# Side-chain swaps in a nanobody designed against a cockroach thioesterase

The target is the acyl-coenzyme A thioesterase 13-like protein of Periplaneta americana: MSRNGLKFMESLFKKLVTAKDIDRVLENVKITNVGEGSLQAELLLAPEHQNKRGTLHGGMTATLVDMLSTMALMTHEVGVPGVTVDLHISYLKTATTGETVVIDCNTLKAGKSLAFLDIELKMKETGKLIAKASHTKHIGSV

The starting binder is a nanobody of 114 residues: QVQLQESGGGLVQAGGSLRLSCAASGSNFRMKLVGWYRQAPGKQREFVAISFKGYIKYAGSVKGRFTISRDNAKNTVYLQMNSLEPEDTAVYYCNVDDEGDDYWGQGTQVTVSA

Here is the predicted structure of the unmutated complex.
Amino acid sequence: MSRNGLKFMESLFKKLVTAKDIDRVLENVKITNVGEGSLQAELLLAPEHQNKRGTLHGGMTATLVDMLSTMALMTHEVGVPGVTVDLHISYLKTATTGETVVIDCNTLKAGKSLAFLDIELKMKETGKLIAKASHTKHIGSV
Amino acid sequence: QVQLQESGGGLVQAGGSLRLSCAASGSNFRMKLVGWYRQAPGKQREFVAISFKGYIKYAGSVKGRFTISRDNAKNTVYLQMNSLEPEDTAVYYCNVDDEGDDYWGQGTQVTVSA
């Protein structure tokens, strides 16, 4: 959880989101904390993050989970980006423009072949859970 | 401090290939974010390719034509550039991001003639 770890992950994230692909939807995400296998970020919700009903788009949530949990894994000593095997998201509460979401990612285990990641999205102001996700990645060398 | 030395630039006809090399001293590329950027005259420096822990990303304009690689034993990063086009003409810079601090080489000129 050194200051250098946060600075590095911010720099990496910035380079990743400017590459004119799906990840650019994350350009206003701020990484707020980095540990060993863990990462916390925030997003102030804006109209571009909404579905037609004016709430955080489920696909946007999935993009946050996928990208940020992979970055959390990369902070783990043996962690690599890997490839997604399974991504499960429970959508528990809506969030709207003007609200800030906290994304809290943790590596539960990084083995030889598989990594298991835990992700929670919470409303910053209330601490209430917006979504809960599990992400399994293949990280084997082959 | 990290010092970077690019080589391999030059003049090449459109459709040709070049391989750029970047050697580091004072540190190594293992576990560091490494990349290639380029700057055409009168334009801002732009992203070409980055690599970190097996993660590789390319700019859309070079995807499929350029390949970043590294040889950690030789402390060297490469950029293989195939199917070169005149718009690839630029000074190419090697970059290492060491814990959030960017280090840059002096650049090597690549010129692609029609």
């Amino acid at each position: 959880m050194s200051r250098n770890g946060l600075k590095f992950m911010e720099s990496l994230f910035k380079k990743l989101v400017t590459a004119k692909d799906i990840d650019r939807v994350l350009e206003n995400v701020k990484i707020t904390n980095v540990g060993e296998g863990s990462l916390q970020a925030e997003l102030l919700l804006a109209p571009e993050h909404q579905n037609k009903r004016g709430t955080l788009h489920g696909g946007m949530t999935a993009t946050l989970v996928d990208m940020l949990s992979t970055m959390a894994l990369m902070t783990h000593e043996v962690g690599v980006p890997g490839v997604t095997v399974d991504l499960h998201i429970s959508y528990l509460k809506t969030a709207t423009t003007g609200e800030t979401v906290v994304i809290d990612c943790n590596t539960l285990k990084a083995g030889k072949s598989l990594a298991f990641l835990d992700i929670e999205l919470k409303m910053k102001e209330t601490g209430k859970l917006i979504a809960k996700a599990s992400h399994t990645k293949h990280i084997g060398s082959v | 401090q990290v010092q970077l030395q690019e080589s391999g630039g030059g003049l090449v006809q459109a459709g040709g290939s070049l391989r750029l090399s970047c050697a580091a001293s004072g540190s190594n590329f293992r576990m560091k974010l490494v990349g290639w950027y380029r700057q055409a005259p009168g334009k801002q420096r732009e992203f070409v390719a980055i690599s970190f822990k097996g993660y590789i990303k390319y700019a859309g304009s070079v995807k499929g034509r350029f390949t970043i690689s590294r040889d950690n034993a030789k402390n060297t990063v490469y950029l293989q550039m195939n199917s070169l086009e005149p718009e690839d003409t630029a000074v190419y810079y090697c970059n290492v991001d060491d814990e959030g601090d960017d280090y840059w080489g002096q650049g090597t000129q690549v010129t692609v003639s029609a």

The site centres on a helical stretch of the target, where hydrophobic Phe8, Leu12 and Leu16 lie among Asn4, Lys7 and Lys15. It extends to Asp21 and Asp23, and to the segment from Met74 to Pro81. Every structure and binding outcome described here is a computational prediction, not a measurement.

Residues are numbered sequentially along each chain, without an antibody numbering scheme. Each round makes its swaps in the parent, the best binder so far, and is judged against it.

## 1. Y55E+D102Q

Predicted affinity is lower with Y55E+D102Q, and the parent stays. In the parent, CDR2 Tyr55 rests on target Leu16 and Pro81, while CDR3 Asp102 forms a salt bridge with target Lys15. The variant has no reliable pose; placing a charge on a hydrophobic patch and neutralizing the aspartate could each contribute.

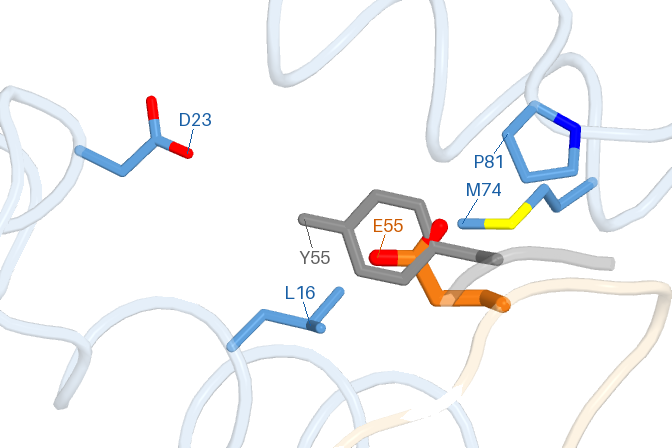
Y55E near target Leu16, Asp23, Met74 and Pro81, with the old side chain gray, the new one orange and target residues blue. Here and below, any dashes link polar atoms that lie close in one sampled model; the discussion ignores those that don't recur across predictions.

## 2. Y55L+E99A

Y55L+E99A is predicted to bind better and becomes the parent. Leu55 keeps the tyrosine's nonpolar contacts with target Leu16 and Pro81. In CDR3, Ala99 gives up the glutamate's hydrogen bond to target Asn4 and only grazes the helix. That bond appears dispensable, although neither swap can be credited alone.

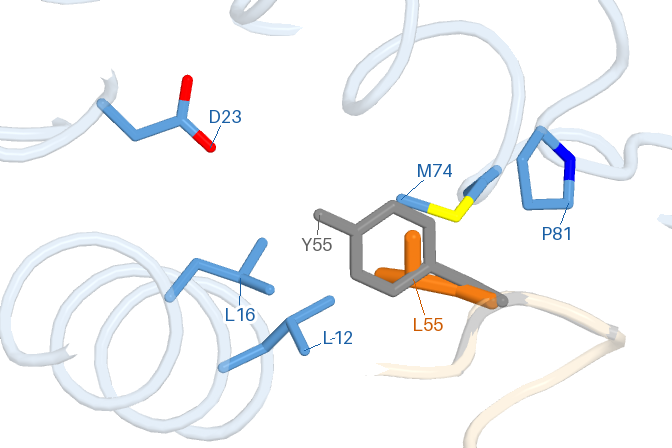
Y55L beside target Leu12, Leu16, Asp23, Met74 and Pro81.

## 3. L33P+D102G

The calculation strongly disfavors L33P+D102G, which is dropped. CDR1 Leu33 lies against target Phe8, Leu12 and Lys15 in the parent, but the variant cannot be placed with confidence. Proline may distort the backbone beneath this contact, and glycine cannot replace Asp102's salt bridge.

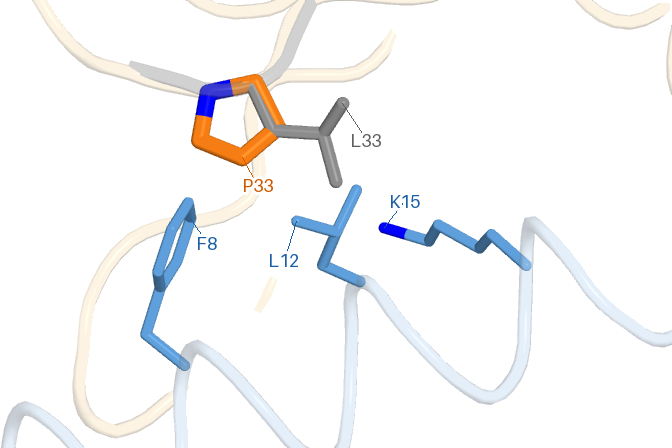
L33P, overlaid on the parent's pose, with target Phe8, Leu12 and Lys15.

## 4. L55V+A99Y

L55V+A99Y ranks lower and is set aside. Its binding mode is uncertain, so explanations are tentative. Valine may be too short to reach target Leu16 and Pro81 as Leu55 does, or tyrosine may fit poorly where Ala99 skims the helix.

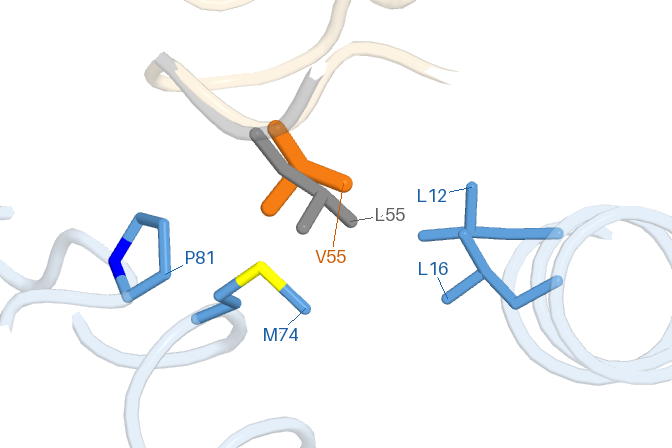
L55V with target Leu12, Leu16, Met74 and Pro81.

## 5. A99W+D101F

A99W+D101F is expected to enhance affinity, and both swaps are kept. Where alanine made little contact, Trp99 lays its broad ring against target Phe8, Met9 and Thr75. Phe101 trades the aspartate's salt bridge with target Lys7 for packing on Asn4.

Elsewhere, binder Tyr37 meets target Lys15, Leu33 loses target Leu12 and Lys15, and Asp97 loses its hydrogen bond to target Ser11. The added nonpolar contact plausibly outweighs these losses.

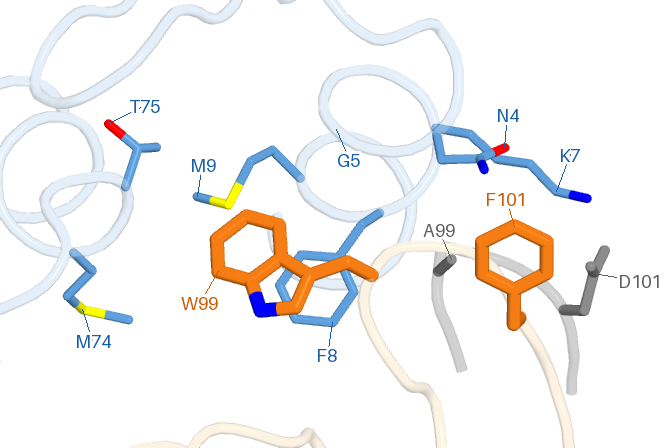
A99W+D101F among target Asn4, Gly5, Lys7, Phe8, Met9, Met74 and Thr75.

## 6. F52W

With F52W alone, predicted affinity is higher, giving a new parent. CDR2 Trp52 retains the phenylalanine's contacts with target Phe8, Leu12 and Met74 and also reaches Met9, suggesting that the larger ring fills this hydrophobic patch better. Binder Lys57 also gains contact with target Ala19, and Trp99 with target Gly5.

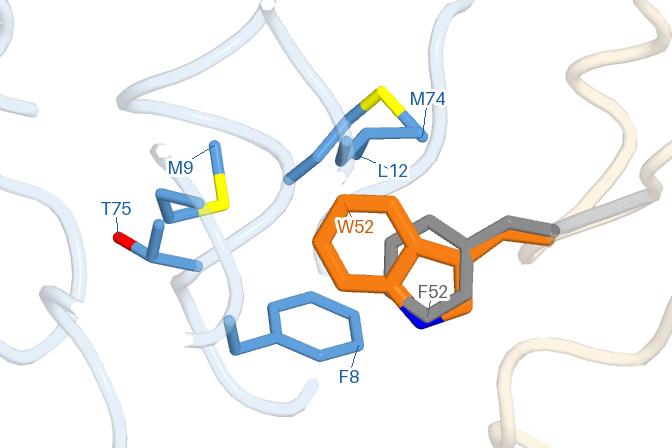
F52W against target Phe8, Met9, Leu12, Met74 and Thr75.

## 7. D97M

D97M is predicted to bind far worse and is discarded. In CDR3, methionine touches target Phe8 just as aspartate does, so the local contacts do not explain the drop. Binder Lys57, however, loses its hydrogen bond to the backbone of target Leu16 and its contact with Ala19, perhaps reflecting a shifted pose.

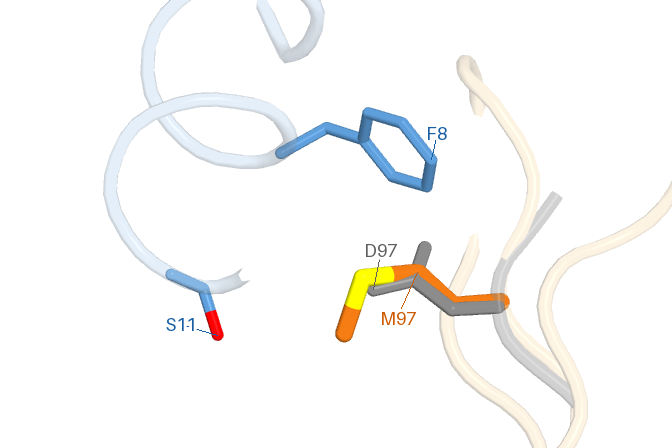
D97M next to target Phe8 and Ser11.

## 8. N28Y

N28Y leaves predicted affinity essentially unchanged, and the parent is retained. Neither asparagine nor tyrosine at this CDR1 position makes lasting contact with the target, so the ring probably has nothing to bury against.

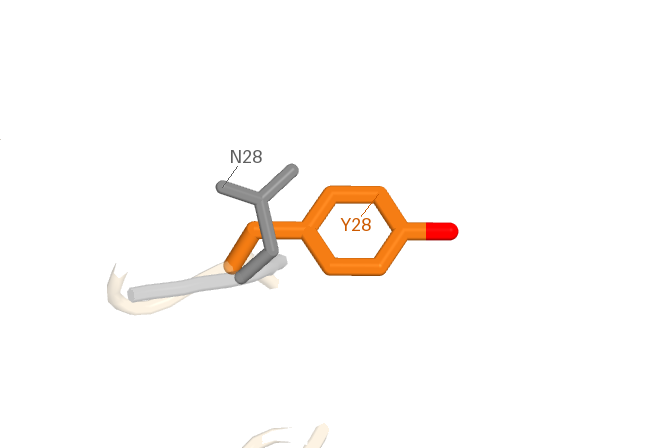
N28Y, with no target residue close enough to draw.

## 9. W52F+K57R

W52F+K57R ranks far lower and is not kept. Phe52 loses target Met9, undoing the earlier swap. CDR2 Arg57 still touches target Leu16, but lacks the lysine's backbone hydrogen bond there, its contact with Ala19 and its salt bridges to Asp21 and Asp23. Positive charge alone seems insufficient; the bulkier guanidinium group may not fit.

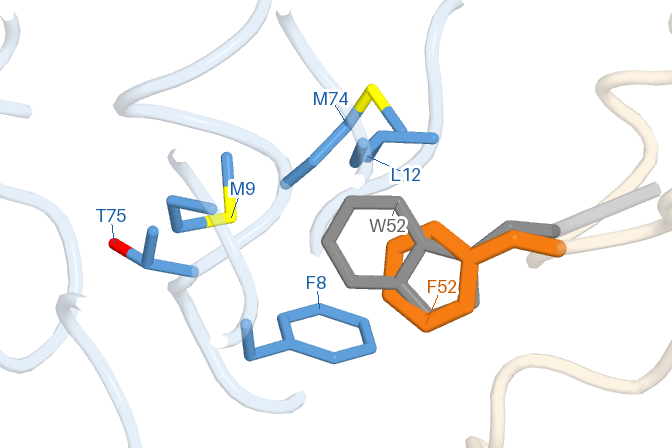
W52F with target Phe8, Met9, Leu12, Met74 and Thr75.

## 10. L55F+D97W

L55F+D97W is expected to reduce affinity sharply, so the parent stands. Leu55 now sits on target Leu16 and Met74, and Asp97 on target Phe8. Enlarging both yields no dependable pose. Since tyrosine was accommodated at 55 and D97M alone was costly, position 97 is the likelier cause.

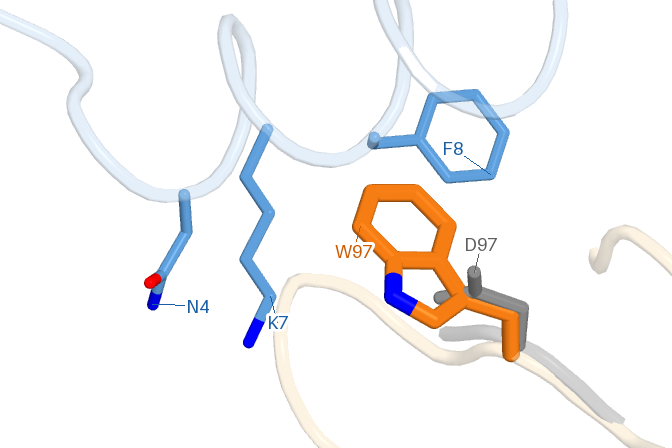
D97W, superposed on the parent's pose, near target Asn4, Lys7 and Phe8.

## 11. W52F+W99E

Predicted affinity is much lower for W52F+W99E, which is abandoned. Phe52 again misses target Met9. Trp99 covers target Asn4, Gly5, Phe8, Val34 and Thr75 in the parent, whereas Glu99 merely brushes Lys7 and Phe8.

Binder Asp97 regains polar bonds to target Ser11 and Lys15, and Leu33 returns to that lysine. Binder Phe47 leaves it, and Lys57 loses its backbone hydrogen bond. The recovered contacts apparently cannot replace the tryptophans.

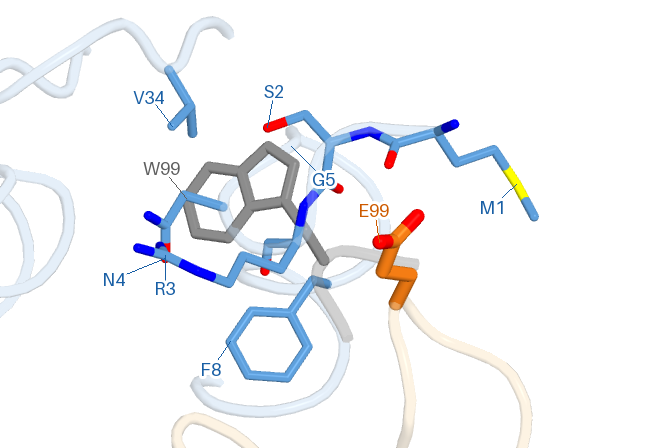
W99E near target Met1 through Gly5, Phe8 and Val34.

## 12. I50G+L55D

I50G+L55D is heavily disfavored by the calculation and goes no further. No clear binding mode emerges. Glycine removes the CDR2 side chain that leans on target Lys15, and aspartate brings charge to where Leu55 meets target Leu16 and Met74. Both plausibly erode nonpolar packing.

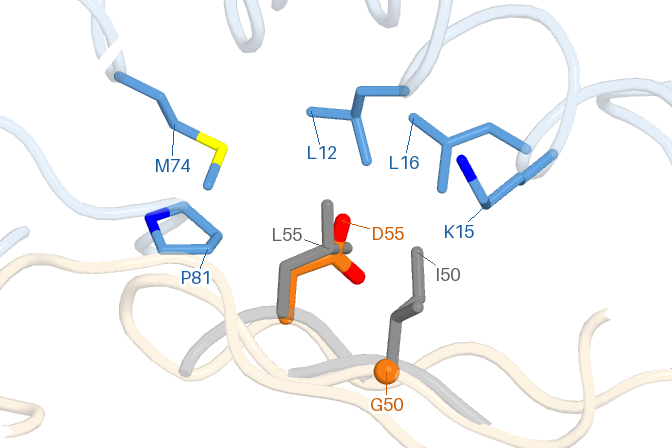
I50G+L55D, laid onto the parent's pose, with target Leu12, Lys15, Leu16, Met74 and Pro81.

## 13. I50K

The single swap I50K is predicted to bind much worse, leaving the parent in place. Binder Ile50 packs against target Lys15, so a lysine here would bring like charges together beside hydrophobic residues. Repulsion is a reasonable inference, though the variant's pose is unresolved.

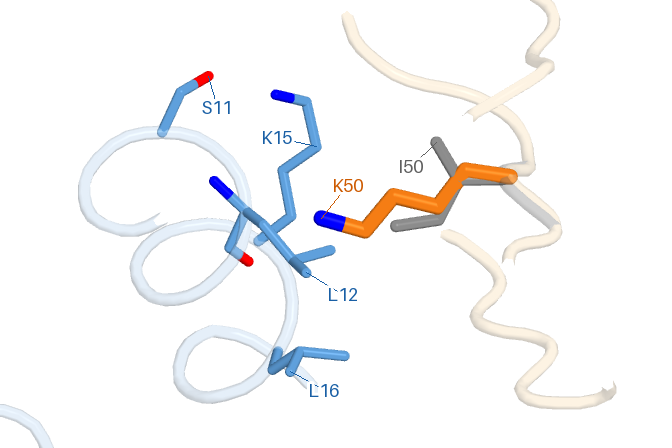
I50K, overlaid on the parent's pose, beside target Ser11, Leu12, Lys15 and Leu16.

## 14. L33S+K53L

L33S+K53L ranks far below the parent and is rejected. Serine shortens binder Leu33, which contacts target Phe8. Leucine lacks the amino group through which CDR2 Lys53 hydrogen-bonds to the backbone of target Met74, His76 and Gly79. Either loss could explain why no trustworthy pose is found.

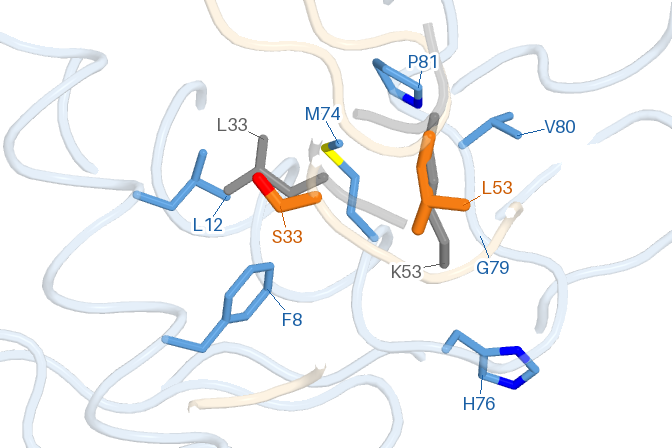
L33S+K53L with target Phe8, Leu12, Met74, His76, Gly79, Val80 and Pro81.

## 15. I50F+F101D

The calculation favors I50F+F101D, and it replaces the parent. Phe50 extends the isoleucine's contact with target Lys15 to Leu12 and Leu16. Binder residue 101 hardly meets target Asn4 in either form, so the new ring is the likelier, though unproven, source of the gain.

The backbone of binder Gly100 gains a hydrogen bond to target Lys7. Meanwhile, Leu55 leaves target Leu16, and Lys57 loses its backbone hydrogen bond and its contact with target Ala19.

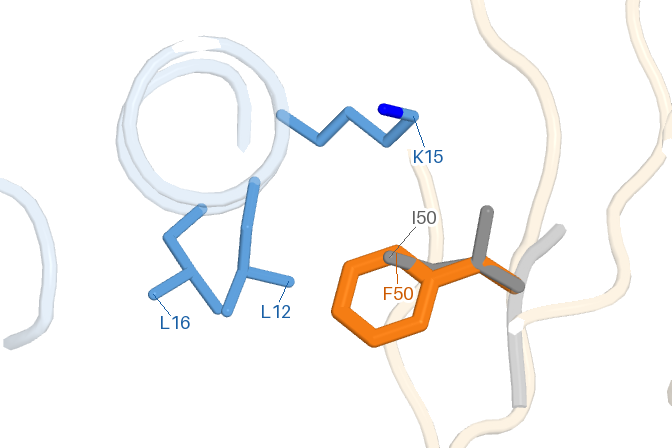
I50F against target Leu12, Lys15 and Leu16.

## 16. W52Y+W99F

A large fall in predicted affinity follows W52Y+W99F, and neither swap is kept. The parent's tryptophans flank target Phe8, with Trp52 also on Leu12 and Met74, and Trp99 reaching Val34 and Thr75. The variant's placement is doubtful, suggesting that smaller rings cover too little of this surface.

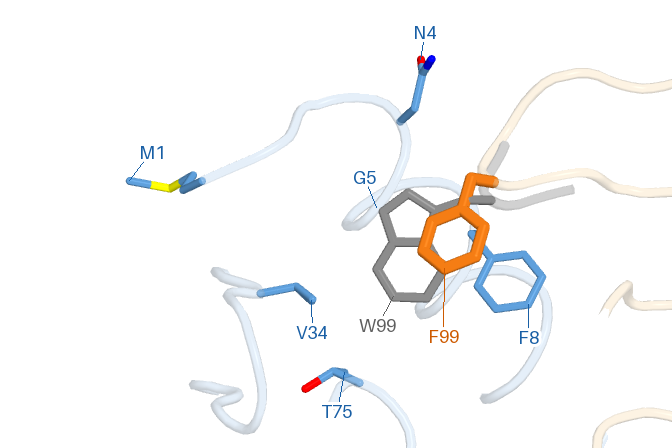
W99F near target Met1, Asn4, Gly5, Phe8, Val34 and Thr75.

## 17. Y58N

Y58N ranks higher and is carried forward. Both side chains at this CDR2 position only skim target Ala19, so direct contact does not explain the gain. The effect may be indirect: binder Gly60 forms a backbone-to-backbone hydrogen bond with target Thr18, and Leu33 regains target Lys15.

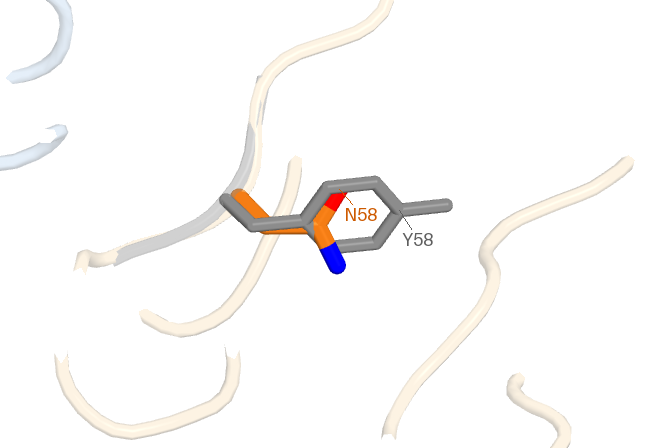
Y58N, with no target residue near enough to show.

## The resulting design

The best design overall carries I50F+F52W+Y55L+Y58N+E99W, has a confidently modelled interface and is predicted to bind far better than the starting nanobody.

Its sequence is: QVQLQESGGGLVQAGGSLRLSCAASGSNFRMKLVGWYRQAPGKQREFVAFSWKGLIKNAGSVKGRFTISRDNAKNTVYLQMNSLEPEDTAVYYCNVDDWGDDYWGQGTQVTVSA

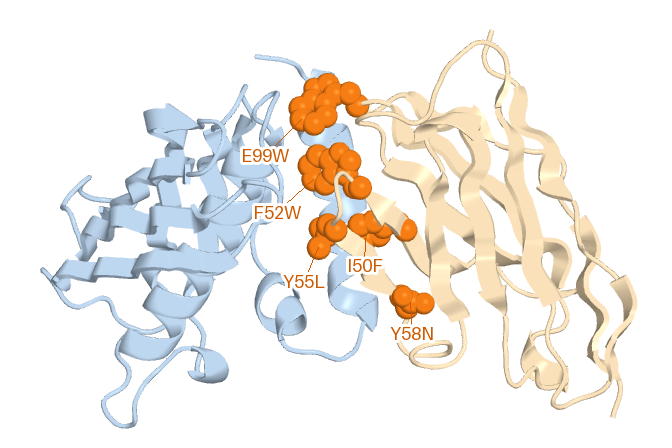
The final complex, with the target pale blue, the binder pale orange and side chains that differ from the start as orange spheres.

## What the target wants

The predictions favor broad aromatic coverage of the target's hydrophobic face. Binder Trp52 and Trp99 surround target Phe8, Phe50 spans target Leu12, Lys15 and Leu16, and Leu33 and Leu55 add aliphatic contact. Framework Phe47 packs on target Lys15, while Tyr37 hydrogen-bonds to it.

Around this core, they favor keeping binder Lys53 for the target backbone at Met74, His76 and Gly79, and Lys57 for target Asp21 and Asp23. Asp97 and Asn58 are preferred for less evident reasons.

The calculations argue against lysine at binder position 50 and methionine at 97. From paired swaps, they also caution against acidic residues at 55, smaller rings at 52 and 99, and replacing Leu33, Lys53 or Lys57.